The binder covers a patch of the target that is polar and charged around the rim but has one exposed aromatic ring, and nearly every contact on the patch comes from loops. The target is a bacterial phosphoesterase, an enzyme of the kind that cleaves phosphate esters, and the binder is a helical miniprotein of 94 residues. Complex structures and binding outcomes alike are computed here; nothing has been measured.

Target sequence: MLIGLISDTHGLLRPEALAALQGCERIIHAGDIGKPAVLDGLRALAPVDAIRGNIDTADWAQALPDRLDLQVGDLRVHVLHDLKELDIDPQAAGIDVVIAGHSHQPNIERRDGVLYINPGSAGPRRFRLPISLALLRPEGGNAQAELIRLD

Starting binder sequence: SLLRDPDLQFAYLRERFADLLRKKRGNPEFADLHESPEILEDFFRFVRDFVRENVEDFANILREIFEDGQEGAIEDTFDFLVDRFRKWRRRRRQ

On the target, F127 is the main greasy feature, with L129 close by and R126 beside it. H10 and H102 offer polar contacts, N54 and I55 sit together on another loop, and G34 and K35 form a further edge. Charge is mixed: D32, D82 and E85 are acidic, K84 basic.

The starting binder sets F50, N54, D57, F58, I61 and F80 around the target's F127, and D57 also hydrogen-bonds to that residue's backbone. E64 forms a salt bridge with the target's R126 and a hydrogen bond with H10. Q70, in the loop between helices 4 and 5, rests on I55. On helix 5, D76 and D79 both hydrogen-bond to H102, though each also lies near a target acid. E29 lies against K84.

## D68Q, late in helix 4

With D68Q, the binder's predicted hold on the target is essentially unchanged, and the best design so far stays as it was. D68 only grazes the target's K35, and Q68 does the same. The change removes a negative charge near a lysine, which could have cost some attraction. The contact is probably too slight for the charge to matter.

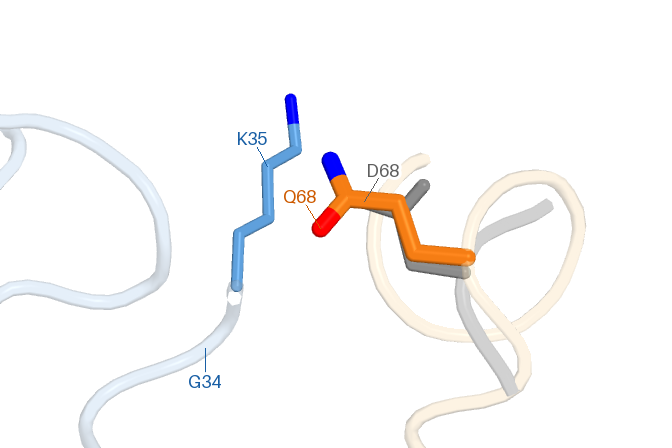
Close-up of D68Q near the target's G34 and K35, with the old side chain gray, the new one orange and the target's residues blue. Only one of the repeated predictions is pictured each time, with dashes for its possible hydrogen bonds; some don't hold up in repeat predictions, and the text doesn't count them.

## E64P, within helix 4

Given E64P, the model would expect diminished binding, so the change is not kept. E64 is the binder's link to two target residues: a hydrogen bond to H10 and a salt bridge with R126. Proline has no charge to offer R126, and it also fits poorly inside a helix. Either fault could explain the loss, and the variant has no reliable predicted pose that would separate them.

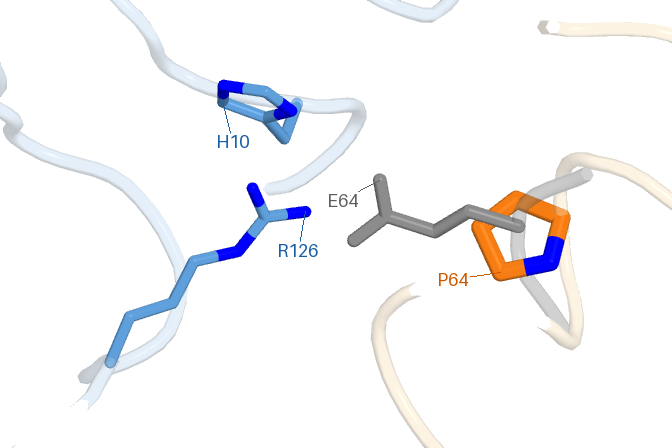
Close-up of E64P with the target's H10 and R126.

## Q70W, in the loop between helices 4 and 5

With Q70W, the binder likely ranks far above the best design so far, and it takes that place. Q70 touches only the target's I55. W70 lies against I55 and also H10, G34 and K35, so one side chain now spans several loops. D76 gains contact with the target's N54 as well. The likely reason is size: the broad, largely nonpolar indole covers much more of this surface than glutamine can.

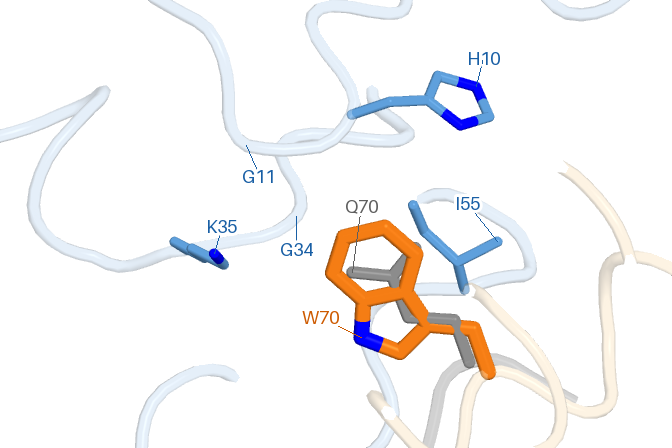
Close-up of Q70W with the target's H10, G11, G34, K35 and I55.

## W70Y, at the same loop position

In terms of predicted binding, W70Y is a large step backward from the best design so far, which keeps its tryptophan. W70 touches H10, G34, K35 and I55 on the target. Y70 is aromatic too, but smaller, and the model no longer places the binder with confidence, so the variant's real contacts cannot be read. Aromatic character alone is apparently not enough here, and the lost size is a plausible cause.

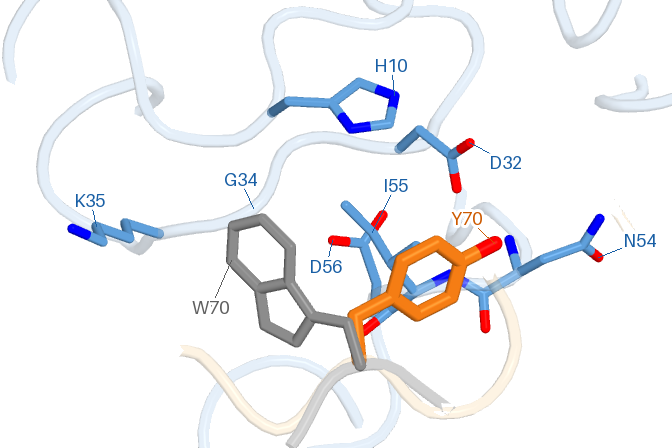
Close-up of W70Y, laid onto the earlier design's pose, with the target's H10, D32, G34, K35, N54, I55 and D56.

## F80W, on helix 5

The F80W variant's predicted affinity for the target falls sharply, and F80 stays. In the best design so far, F80 lies against both F127 and L129 of the target. W80 keeps F127 but loses L129. A larger ring might be expected to cover more, yet here it covers less. The space beside F127 and L129 probably suits phenylalanine's size better than tryptophan's.

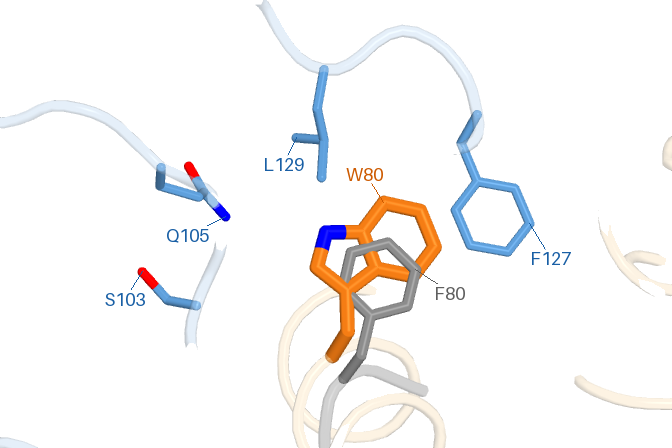
Close-up of F80W with the target's S103, Q105, F127 and L129.

## R84N, further along helix 5

With R84N, the predicted hold of the binder neither tightens nor loosens noticeably, and the best design so far is retained. R84 has no lasting contact with the target, and neither does N84. Removing a positive charge and a long side chain costs nothing visible, presumably because neither was in use at the interface.

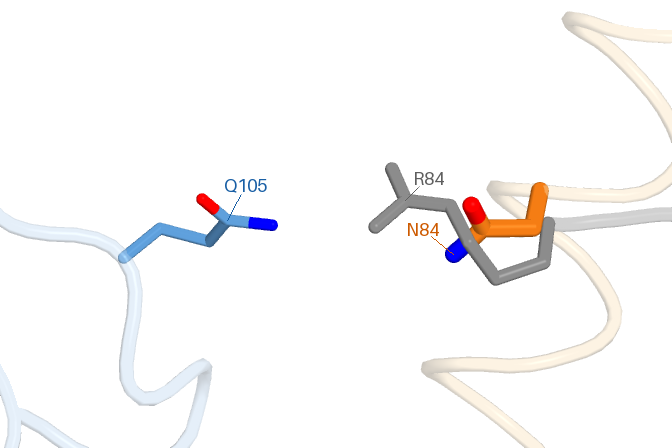
Close-up of R84N near the target's Q105.

## K87F, one helical turn beyond R84

Given K87F, the model would expect binding that is about unaltered, so K87 remains. The lysine makes only a marginal contact with the target's Q105, and F87 makes no steady one. A nonpolar ring gains nothing by itself. It needs a target surface within reach, and the model shows none here.

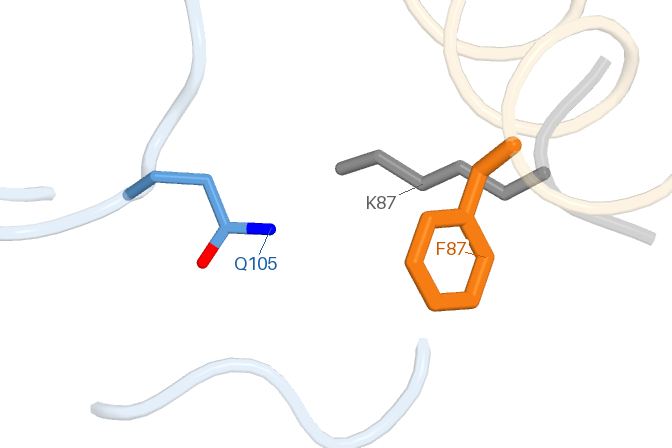
Close-up of K87F near the target's Q105.

## W70V, back in the loop

With W70V, the binder likely ranks far below the best design so far, and W70 is kept. The tryptophan's contacts with H10, G34, K35 and I55 are again what is at stake. Valine is nonpolar but small, and the model gives no trustworthy pose for the variant. Like W70Y, this result is consistent with a need for bulk at position 70, since neither ring character nor greasiness suffices without it.

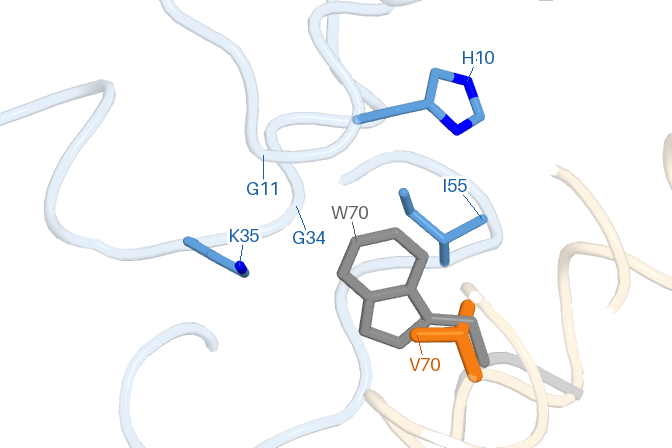
Close-up of W70V with the target's H10, G11, G34, K35 and I55.

## E75R, near the start of helix 5

In terms of predicted binding, E75R is a plain improvement over the best design so far and replaces it. E75 makes no steady contact with the target. R75 hydrogen-bonds to the target's N54 and forms salt bridges with D82 and E85, while D76 gives up its contact with N54. The likely gain is that an idle position now engages the target, with a charge opposite to that of the two acids it meets.

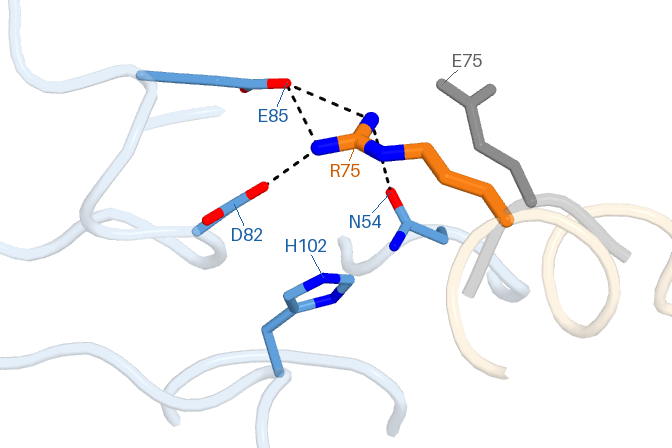
Close-up of E75R with the target's N54, D82, E85 and H102.

## N54H, in the loop before helix 4

The N54H variant's predicted affinity for the target is maintained, with no gain that would displace the best design so far. The binder's own N54, not to be confused with the target's, lies against F127. H54 does the same. Both side chains are polar and both can rest against the phenylalanine, which may be all this position contributes.

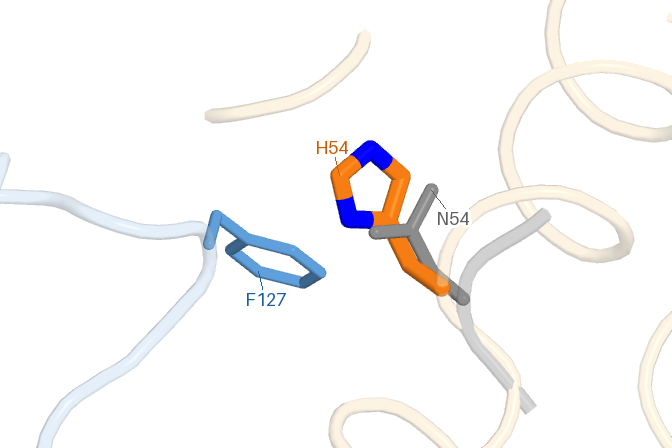
Close-up of N54H with the target's F127.

## E64A, on helix 4 again

With E64A, the predicted hold of the binder on the target loosens greatly, and E64 stays. The glutamate's hydrogen bond to H10 and its salt bridge with R126 both disappear, and A64 only brushes R126. Alanine is well tolerated in helices, so the helix-breaking that clouds E64P is an unlikely culprit here. The loss more probably reflects the missing acidic side chain.

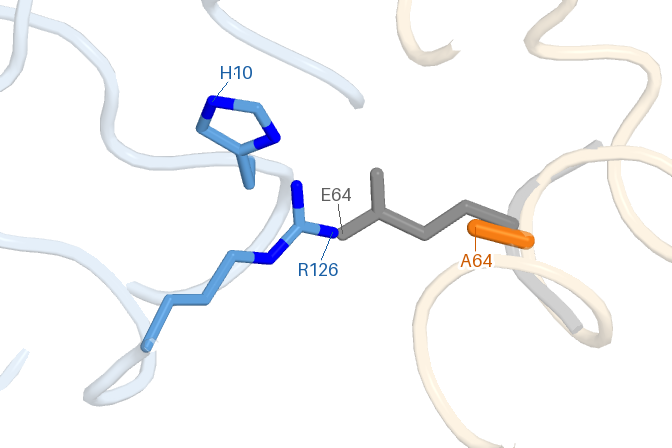
Close-up of E64A with the target's H10 and R126.

## D76G, on helix 5

Given D76G, the model would expect plainly improved binding, and the variant becomes the best design so far. This is a surprise on contact grounds alone. D76 hydrogen-bonds to the target's N54 and H102, whereas G76 has no side chain and only skims H102. But D76 also sits close to the target's D32, and two negative charges repel. Relief from that repulsion may outweigh the lost hydrogen bonds, though the contacts cannot prove it.

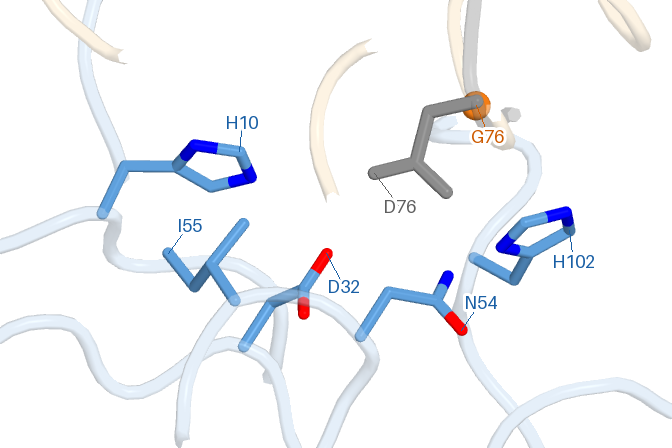
Close-up of D76G with the target's H10, D32, N54, I55 and H102.

## W70Q, the loop position once more

With W70Q, the binder likely ranks below the best design so far, so the tryptophan is retained. This puts the starting residue back, now alongside R75 and G76. Q70 still touches I55 and hydrogen-bonds to the backbone of the target's G34, and the backbone of the binder's G72 gains a hydrogen bond to the target's N54. In exchange, the contacts with H10 and K35 go, and E64 no longer lies against H10. The new polar contacts do not seem to repay the lost coverage.

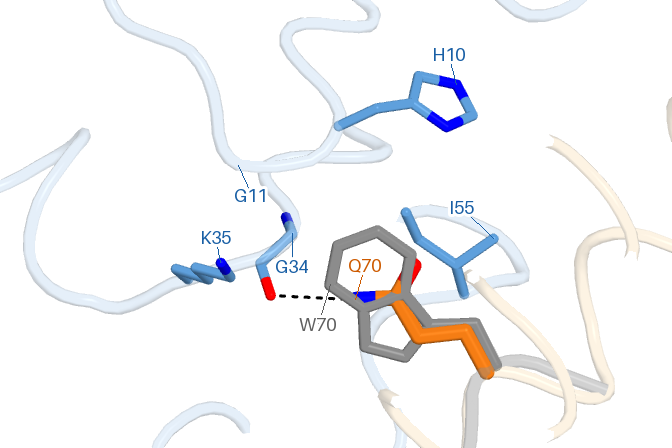
Close-up of W70Q with the target's H10, G11, G34, K35 and I55.

## R75S, on helix 5

In terms of predicted binding, R75S is a step backward from the best design so far, and R75 stays. In that design R75 lies against the target's N54 and forms a salt bridge with D82, although it also sits near the like-charged K84. S75 keeps only a hydrogen bond to N54, and E29 elsewhere loses its contact with K84. Serine is probably too small to replace what arginine covers, whatever the salt bridge itself is worth.

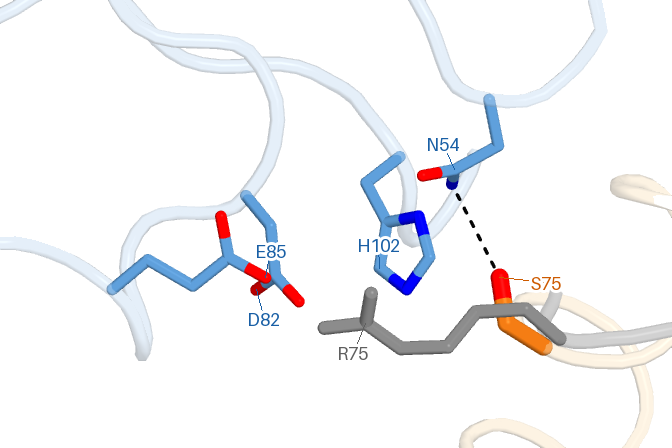
Close-up of R75S with the target's N54, D82, E85 and H102.

## P37G, on helix 3

The P37G variant's predicted affinity is maintained, and the best design so far is unchanged. Neither P37 nor G37 has a steady contact with the target. D79, far along the chain, loses its salt bridge with the target's K84, yet the outcome hardly moves. That bridge may therefore add little, although a compensating effect cannot be excluded.

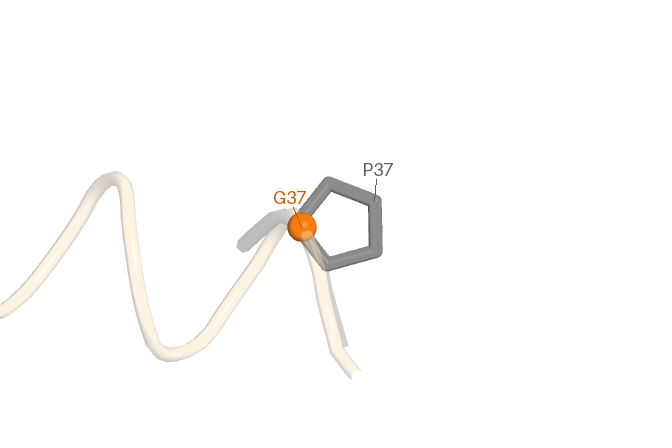
Close-up of P37G, where no target residue is near enough to be drawn.

## R75Y, at the same helix 5 position

With R75Y, the predicted hold on the target is about unchanged, and R75 is kept. Tyrosine gives up the salt bridge with D82 but also the awkward closeness to K84, and it still lies against the target's N54. Set beside R75S, this suggests that a sizeable side chain covering N54 matters more here than a positive charge does.

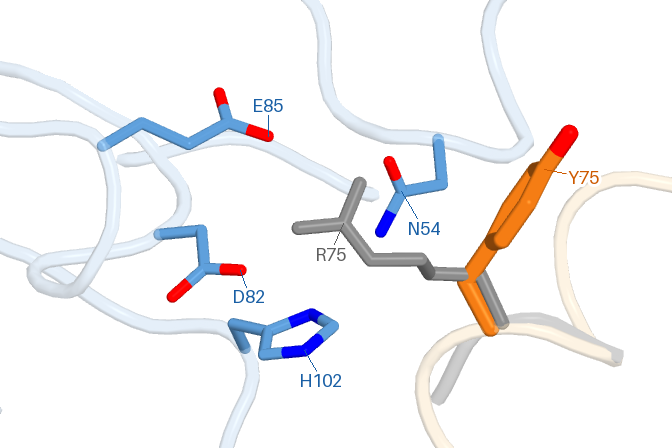
Close-up of R75Y with the target's N54, D82, E85 and H102.

## The overall best design

The overall best design carries Q70W + E75R + D76G. It is predicted to bind far better than the starting binder, and its modelled interface is confident.

Final binder sequence: SLLRDPDLQFAYLRERFADLLRKKRGNPEFADLHESPEILEDFFRFVRDFVRENVEDFANILREIFEDGWEGAIRGTFDFLVDRFRKWRRRRRQ

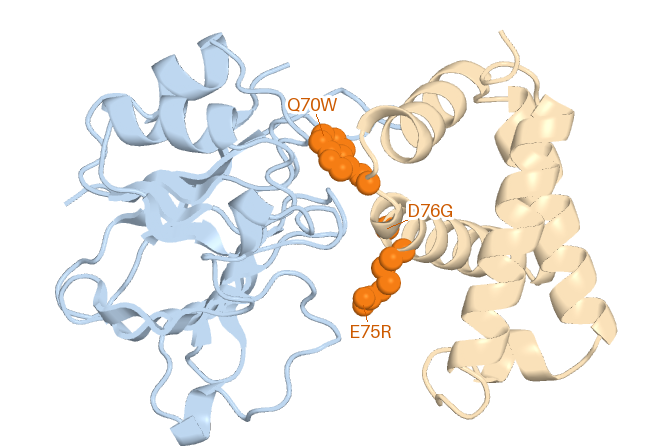
The whole final complex, with the target pale blue, the binder pale orange, and the side chains that differ from the start shown as orange spheres.

## What this target wants from a binder

The predictions favor a binder that covers F127 with nonpolar side chains and anchors the rim with well-placed charge. F50, F58, I61 and F80 surround F127. Of these only F80 is tested, and there phenylalanine is favored over tryptophan, which loses L129.

Position 70 calls for tryptophan, which reaches H10, G34, K35 and I55 together. Tyrosine, valine and glutamine all fare worse, so neither an aromatic ring, nor greasiness, nor hydrogen bonding is an adequate substitute. Position 64 calls for an acid facing H10 and R126. Alanine gives the clearer evidence, because proline may also disturb the helix.

Position 75 favors a large side chain that lies against the target's N54. Arginine and tyrosine come out about level, while serine falls behind, so the salt bridge with D82 looks helpful at most. At position 76, glycine is favored over aspartate, which warns against placing an acid near the target's D32 even when it forms hydrogen bonds.

Position 54 accepts asparagine or histidine against F127. Positions 37, 68, 84 and 87 have little or no contact with the target, and the single changes tried there barely alter the prediction. The effort is better spent where a side chain can reach the target, on size that fits and charge that does not meet its like.